Antibody replacements against a Caballeronia PAS/PAC sensor hybrid histidine kinase

The target was this sequence from a Caballeronia PAS/PAC sensor hybrid histidine kinase: MKKILFVDDSRDTADALRDIASELGHVGAVAYNGASAVDAAASETFDVIFLDLMLPDADGVTVCLEIRKGRSKSARIVALTGSNELIDKSQQCIDEWVLKPLYMDQLERLLS

The starting antibody Fv, numbered sequentially along each chain, was: VH: QVQLVQSGAEVKKPGASVKVSCKASGYKFTNQVTNWMRQAPGQGLEWMGWIIGFRQRTTYADKFQGRVTFTLDTSISTAYMELSRLRSDDTAVYYCARDGVLNGLLVIAYWGQGTLVTVSS VL: DVVMTQSPLSLPVTLGQPASISCRSSQSLLDGNGKNFLHWYLQKPGQSPQLLIYLASNRASGVPDRFSGSGSGTDFTLKISRVEAEDVGVYYCMQDFQTRATFGQGTKLEIK

Predicted structure:
């Protein structure tokens, strides 16, 4: 059982992923912007954070760095991106890069 | 290469305030986490807190809560520490420091040269 | 607050001999992923502190291999296999396990 934060400005997408994580036997939480993602990660310790890099209030790398300063600093951070061109494997803050949309089999693998 | 350059030494009277600046330069300075430490003469290092540029969130050590304010001006890559109601035991060298990303984690790695603040009557 | 206790506070050493500095924390610094949030810094005379060891045992860039760190949980050790003149200064351990950092008192290493 893992504690998971899903960060996506699409409420429907984030809520669906959280609900799937619950069906898989995990504890899911959601954040719909960078500010609430940082607040959630600071108030609880998450094992895995799925982080959309295109957030309305901040770029996702900045959010990632702030998360690394708080209670969830050791979380596995999986970046969600809309294109291969945005993938930057030199960004050490991010543990893994996944193209959107995040499919069920990828979610199961990343949570196993 | 990350460099942190702090403002010059200051002499203050008790009851005054001081504002120390810390300008970051280097290739990749989008990391906006700035820590502040101080070191009284002949004493050890003391952590004062940090500020993160995203919404300028702050954490202050309890000892300084209510007297210290951290701010950022991201347009010029400069952090500020303001300490108010100065006392003689606030005499110290004040350091800013930025985190490096090491094994995917943030670790305080890049230090400014220090700013001597002397509080005397 | 997490209290960090170093010993010894003063360490006179003969050139070429080994040195060992102990650091003990009042709480475990080991997270659920096996990371120890304990770091070592050296402040040479007249200089700013510099990072030596991060996460208990990893040498920072440019640090000679005569420096090594070990330990886990609450007890940590910095070792210098053969002390050189340039190693003179004050050594600090520091924890940042949660959001707040604390330093040990410092260990002043001198050549006798």

All structures and binding outcomes here were computed, and none was measured.

The first design made heavy Gln32Ser, Asn103Gly, Gly104Pro and Leu105Gln. Gln32 had no steady partner, Asn103 grazed target Gln92, the Gly104 backbone hydrogen-bonded to target Arg68, and Leu105 brushed target Arg68, Lys73 and Ser74. The set was predicted to strengthen binding and became the baseline. Pro104 kept the backbone bond and packed against target Arg68 and Cys93, while Gln105 bonded to the target Lys73 backbone. Ser32 and Gly103 made no lasting contact, but heavy Asn31 gained a bond to target Thr62. Proline may have stiffened the loop, although its effect was not isolated.

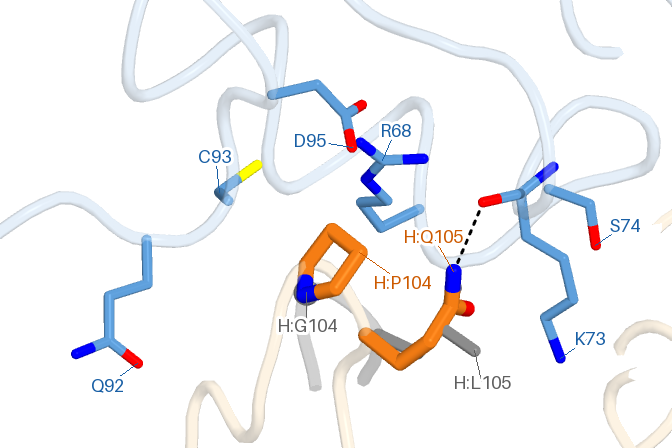
Heavy Gly104Pro and Leu105Gln near target Arg68, Lys73 and Cys93, with old side chains gray, new ones orange and target residues blue. Each close-up shows one of several predicted models, with close polar atoms joined by dashes; some don't hold up in repeat predictions, and the text doesn't count them.

Next came heavy Val33Ile and Leu106Phe. Both original residues rested against target Lys69, and Leu106 also met target Leu65 and Arg68. The pair was expected to hurt binding greatly, and no reliable pose emerged. Both replacements stayed hydrophobic but added bulk, suggesting little spare room there.

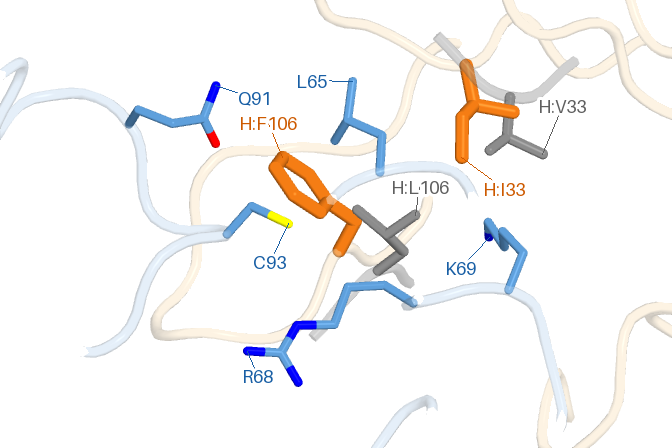
Heavy Leu106Phe and Val33Ile with target Leu65, Arg68 and Lys69.

Heavy Val101Tyr and Pro104Glu changed the valine lying against target Gln92 and Cys93 and the proline against target Arg68 and Cys93. This design was computed to be unfavorable. The pose shifted, and Tyr101 hydrogen-bonded to target Arg68 and Asp95. However, Glu104 sat close to that same aspartate, and repulsion plus the lost proline contacts probably outweighed the gains.

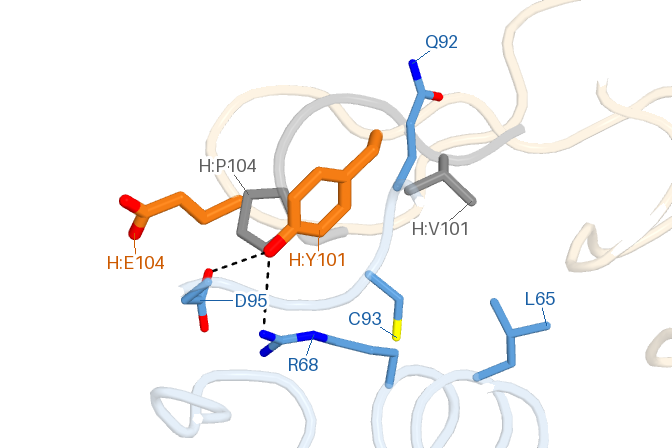
Heavy Val101Tyr and Pro104Glu with target Arg68, Gln92, Cys93 and Asp95.

Heavy Gly53Tyr and Val101Leu replaced a glycine that grazed target Glu66 and the same valine. They were predicted to be harmless but no real help, so the baseline stayed. Tyr53 found no steady partner, while Leu101 kept the valine's contacts and added target Leu65. That site apparently tolerated a larger aliphatic group.

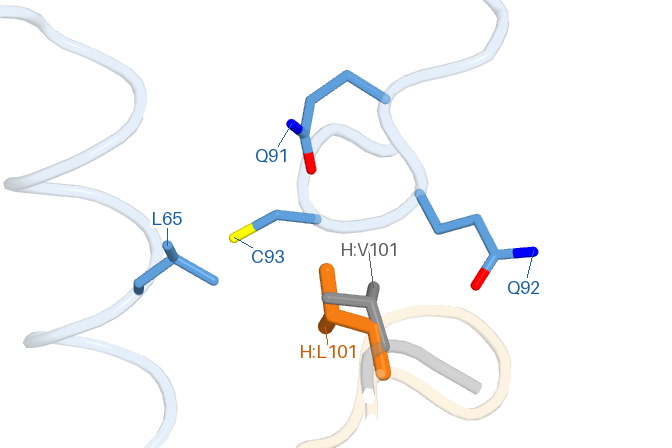
Heavy Val101Leu with target Leu65, Gln92 and Cys93.

Heavy Gly53Lys revisited that glycine, alongside light Thr99Tyr, where threonine lightly touched target Lys69 and Gly70. The combination was predicted to weaken binding. Lys53 made no stable contact, Tyr99 only skimmed target Lys69, and heavy Asn31 lost its hold on target Thr62. That indirect loss may have mattered.

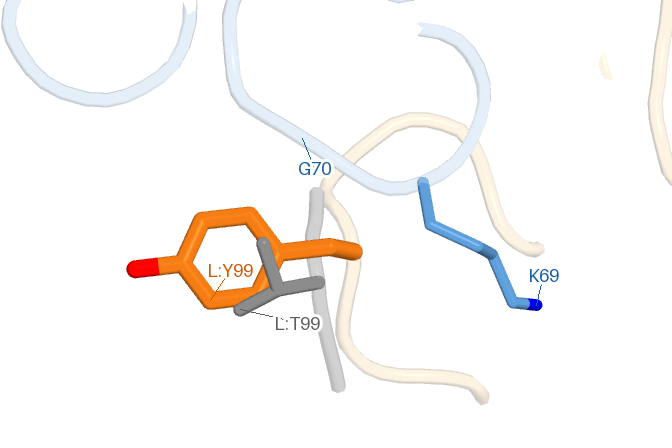
Light Thr99Tyr with target Lys69 and Gly70.

Another design combined heavy Arg55Asn with light Asp31Lys, Phe97Trp and Thr99Arg. Arg55 had packed against target Ala35 and formed a salt bridge with target Asp39. Asp31 bonded to target Ser74, the Phe97 backbone bonded to target Lys73, and Thr99 brushed target Lys69 and Gly70. The result was predicted to be very harmful, with no dependable pose. New positive charges near the target lysines were a possible cause.

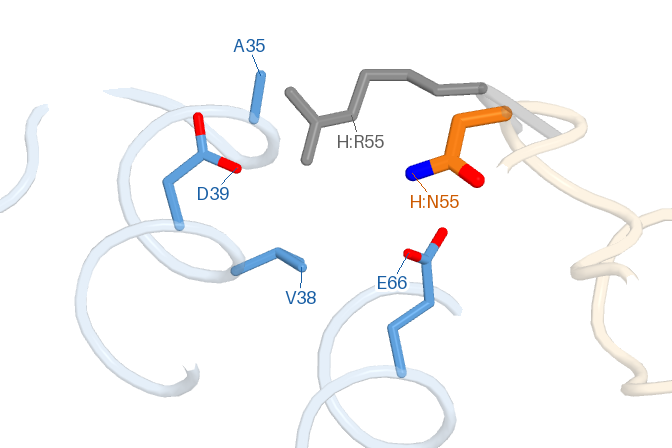
Heavy Arg55Asn, laid onto the baseline pose, with target Ala35, Asp39 and Glu66.

Light Asp31Leu and Phe97Lys again changed the residues bonded to target Ser74 and Lys73. They were predicted to boost binding and were carried forward. Leu31 packed against both target residues, Lys97 retained the backbone bond, and heavy Ile52 gained contact with target Leu65. Light Asn33 and Gln98 lost hydrogen bonds, so the added packing seemed to be worth more than those polar contacts.

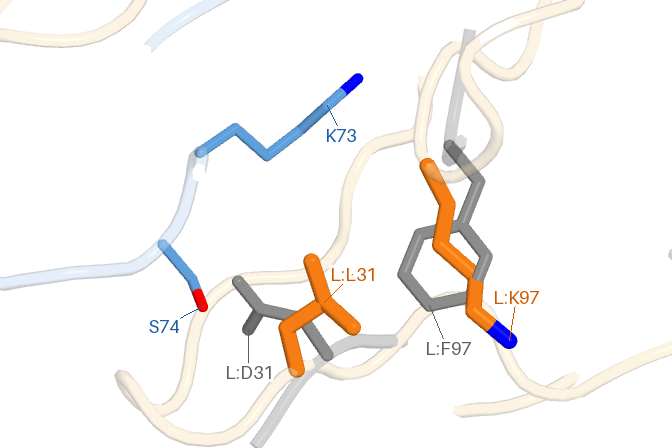
Light Asp31Leu and Phe97Lys with target Lys73 and Ser74.

Heavy Phe54Tyr and Arg55Lys altered a ring lying against target Ala58 and Glu66 and the arginine paired with target Asp39. Predicted binding was about unchanged, and neither was kept. Tyr54 had no steady contact, and Lys55 merely grazed target Asp57 and Ala58, suggesting that the old contacts contributed little.

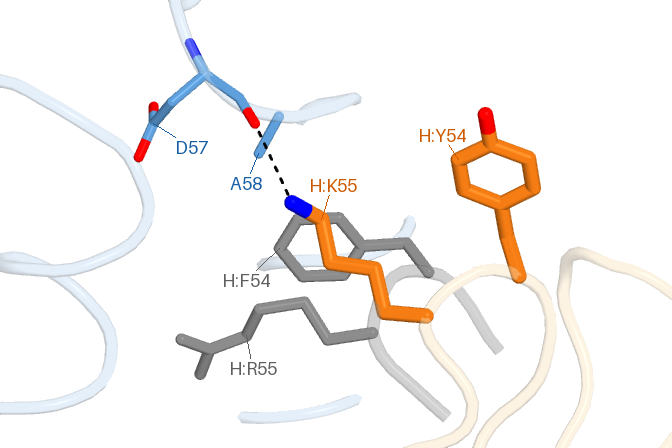
Heavy Phe54Tyr and Arg55Lys with target Asp57 and Ala58, the old binder laid onto the new pose.

Heavy Gln105Asp and light Asp96Gln both involved target Lys73: Gln105 bonded to its backbone, while Asp96 used its own backbone to bond to the lysine. This pair was predicted to diminish binding sharply and could not be placed confidently. Shortening the glutamine or moving a negative charge may have disrupted the arrangement around the lysine.

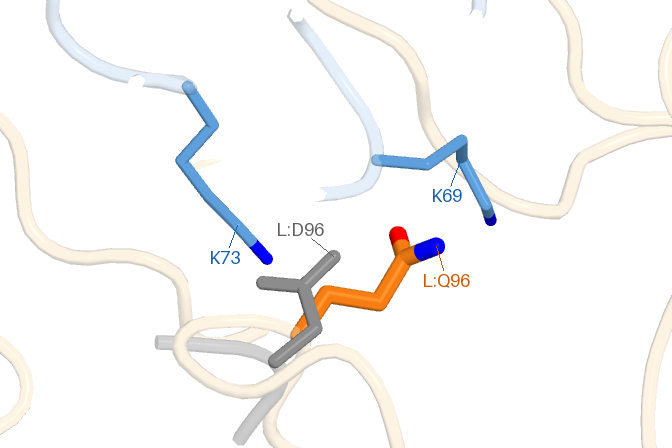
Light Asp96Gln with target Lys69 and Lys73.

Heavy Phe54Gly removed the ring against target Ala58 and Glu66, while light Phe37Tyr added a hydroxyl to the ring against target Lys73. The design was computed to be favorable and became the baseline. Gly54 only brushed target Thr62, and Tyr37 kept its packing. Heavy Asn31 now packed against target Val61, heavy Arg57 packed against target Glu66, and light Thr99 bonded to the target Lys69 backbone, although heavy Arg55 lost target Asp39. Removing the ring perhaps let neighboring residues settle closer.

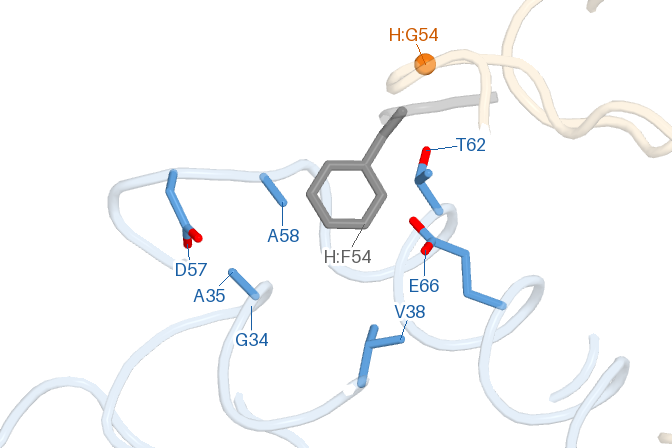
Heavy Phe54Gly with target Ala58, Thr62 and Glu66.

Heavy Thr30Leu, Asn31Tyr and Ile52Asn then accompanied light Tyr37Asp. Thr30 had grazed target Thr62, Asn31 engaged target Val61 and Thr62, Ile52 covered target Leu65, Glu66 and Lys69, and Tyr37 lay against target Lys73. These replacements were expected to hurt. Leu30 remained peripheral, Tyr31 bonded to target Asp59, Asn52 bonded to target Thr62 and Glu66, and Asp37 formed a salt bridge with target Lys73. Polar groups must shed water to pair up, so the new bonds may not have repaid the lost packing.

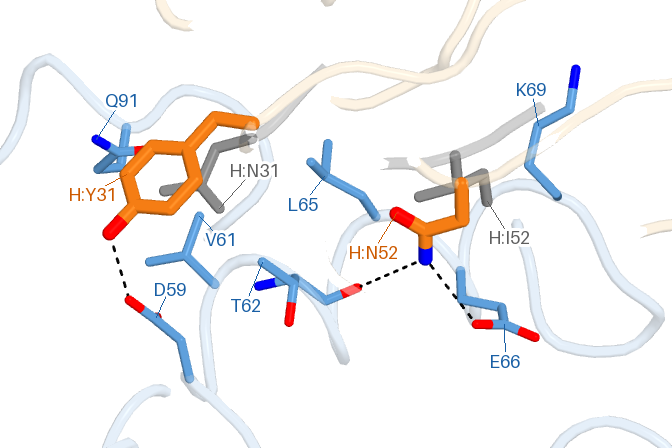
Heavy Asn31Tyr and Ile52Asn with target Asp59, Thr62, Leu65 and Glu66.

The next design made heavy Asn35Ile, Arg57His, Gln105Glu and Leu106Tyr. Asn35 had skimmed target Lys69, Arg57 paired with target Glu66, Gln105 bonded to target Lys73, and Leu106 sat among target Leu65, Arg68 and Lys69. It was computed to be highly unfavorable and gave no trustworthy pose. A lost salt bridge, a new acid and crowding by the aromatic ring were all plausible causes.

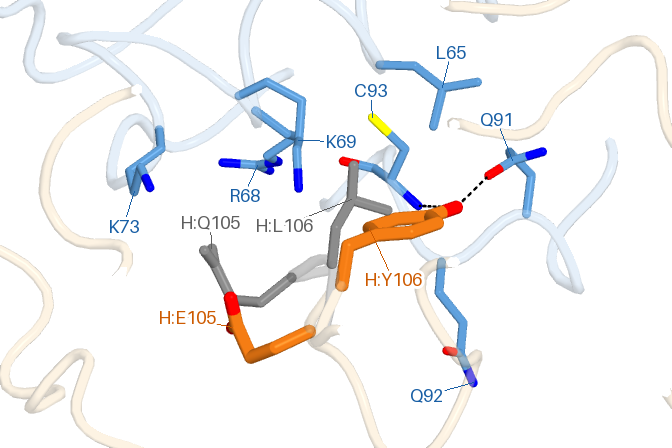
Heavy Leu106Tyr and Gln105Glu with target Leu65, Arg68, Lys69 and Lys73.

Heavy Trp50Gln, Ile52Tyr, Asp99Trp and Leu106Asp all changed partners of target Lys69, which Asp99 held by a salt bridge and the others by packing. They were predicted to weaken binding severely, leaving the pose uncertain. Lysine has a greasy stem and a charged tip, and this design probably spoiled the fit to both.

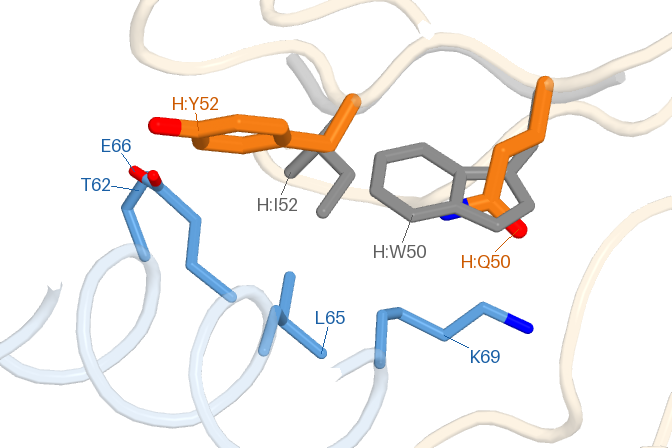
Heavy Ile52Tyr and Trp50Gln, laid onto the baseline pose, with target Leu65, Glu66 and Lys69.

Heavy Gly54Ser and Arg57Asn were tried with heavy Val101Tyr and Pro104Glu. In this baseline, Gly54 brushed target Thr62, Arg57 paired with target Glu66, Val101 met target Gln92, and Pro104 lay against target Cys93 and Asp95. The set was expected to hurt badly. Ser54 bonded to target Thr62, and Tyr101 packed against target Gln92 and Cys93. Likely liabilities were Asn57, which traded the salt bridge for a hydrogen bond, and Glu104, again beside target Asp95.

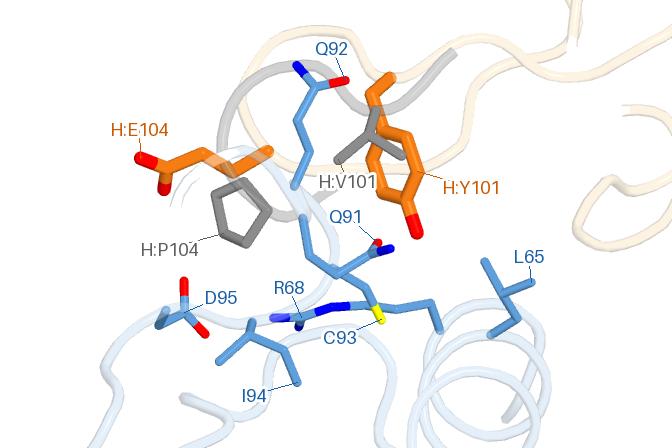
Heavy Val101Tyr and Pro104Glu with target Gln92, Cys93 and Asp95.

Heavy Ser32Val and Gln56Ser came with light Gln98Glu and Thr99Pro. Ser32 had grazed target Leu65, Gln56 lacked a steady partner, Gln98 brushed target Lys73, and Thr99 bonded to the target Lys69 backbone. The design was computed to be roughly neutral and was not adopted. Pro99 exchanged the bond for packing against target Gly70, perhaps an even trade, and the others remained marginal.

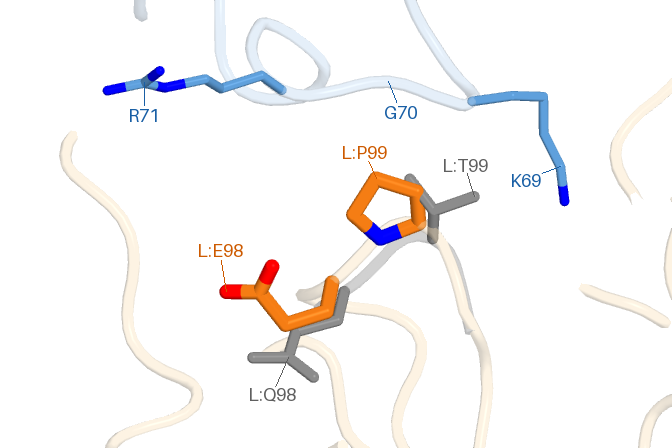
Light Thr99Pro and Gln98Glu with target Lys69, Gly70 and Arg71.

Heavy Arg55Lys, Arg57Tyr and Asp99Gly were combined with light Lys97Arg. Both heavy arginines had formed salt bridges with target Glu66, Asp99 paired with target Lys69, and the Lys97 backbone bonded to target Lys73. This was predicted to diminish binding greatly, and no credible pose was found. Removing charged partners from both Glu66 and Lys69 was the likeliest explanation.

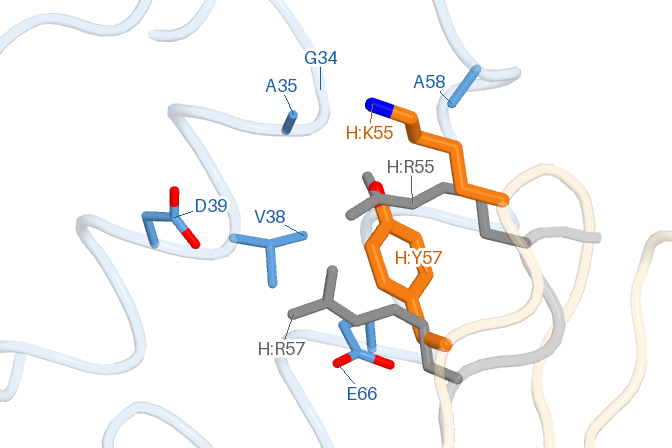
Heavy Arg55Lys and Arg57Tyr with target Val38, Asp39 and Glu66.

The best design was the tenth, predicted to bind far better than the start. It carried heavy Gln32Ser, Phe54Gly, Asn103Gly, Gly104Pro and Leu105Gln, plus light Asp31Leu, Phe37Tyr and Phe97Lys.

Its sequence was: VH: QVQLVQSGAEVKKPGASVKVSCKASGYKFTNSVTNWMRQAPGQGLEWMGWIIGGRQRTTYADKFQGRVTFTLDTSISTAYMELSRLRSDDTAVYYCARDGVLGPQLVIAYWGQGTLVTVSS VL: DVVMTQSPLSLPVTLGQPASISCRSSQSLLLGNGKNYLHWYLQKPGQSPQLLIYLASNRASGVPDRFSGSGSGTDFTLKISRVEAEDVGVYYCMQDKQTRATFGQGTKLEIK

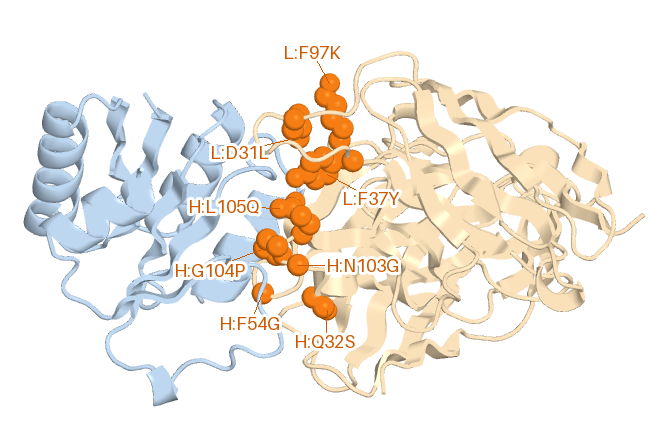
The final complex, with the target pale blue, the binder pale orange and side chains that differ from the start as orange spheres.

Because replacements always came in groups, the preferences at single positions remained inferences. The predictions favored surrounding target Lys69 with the hydrophobic heavy Val33, Trp50, Ile52 and Leu106, with acidic heavy Asp99 at its tip, and offering target Glu66 a positive partner at heavy Arg57. Around target Lys73 and Ser74, they favored packing from light Leu31 and Tyr37, plus hydrogen bonds from neutral heavy Gln105 and the backbones of light Asp96 and Lys97. They also favored proline at heavy 104, against target Cys93 and Asp95, and needed no ring at heavy 54. They disfavored designs that put acids at heavy 104 or 105, placed aromatics or an acid at heavy 106, removed the charges at heavy 57 or 99, or traded the packing at heavy 52 and light 37 for polar contacts.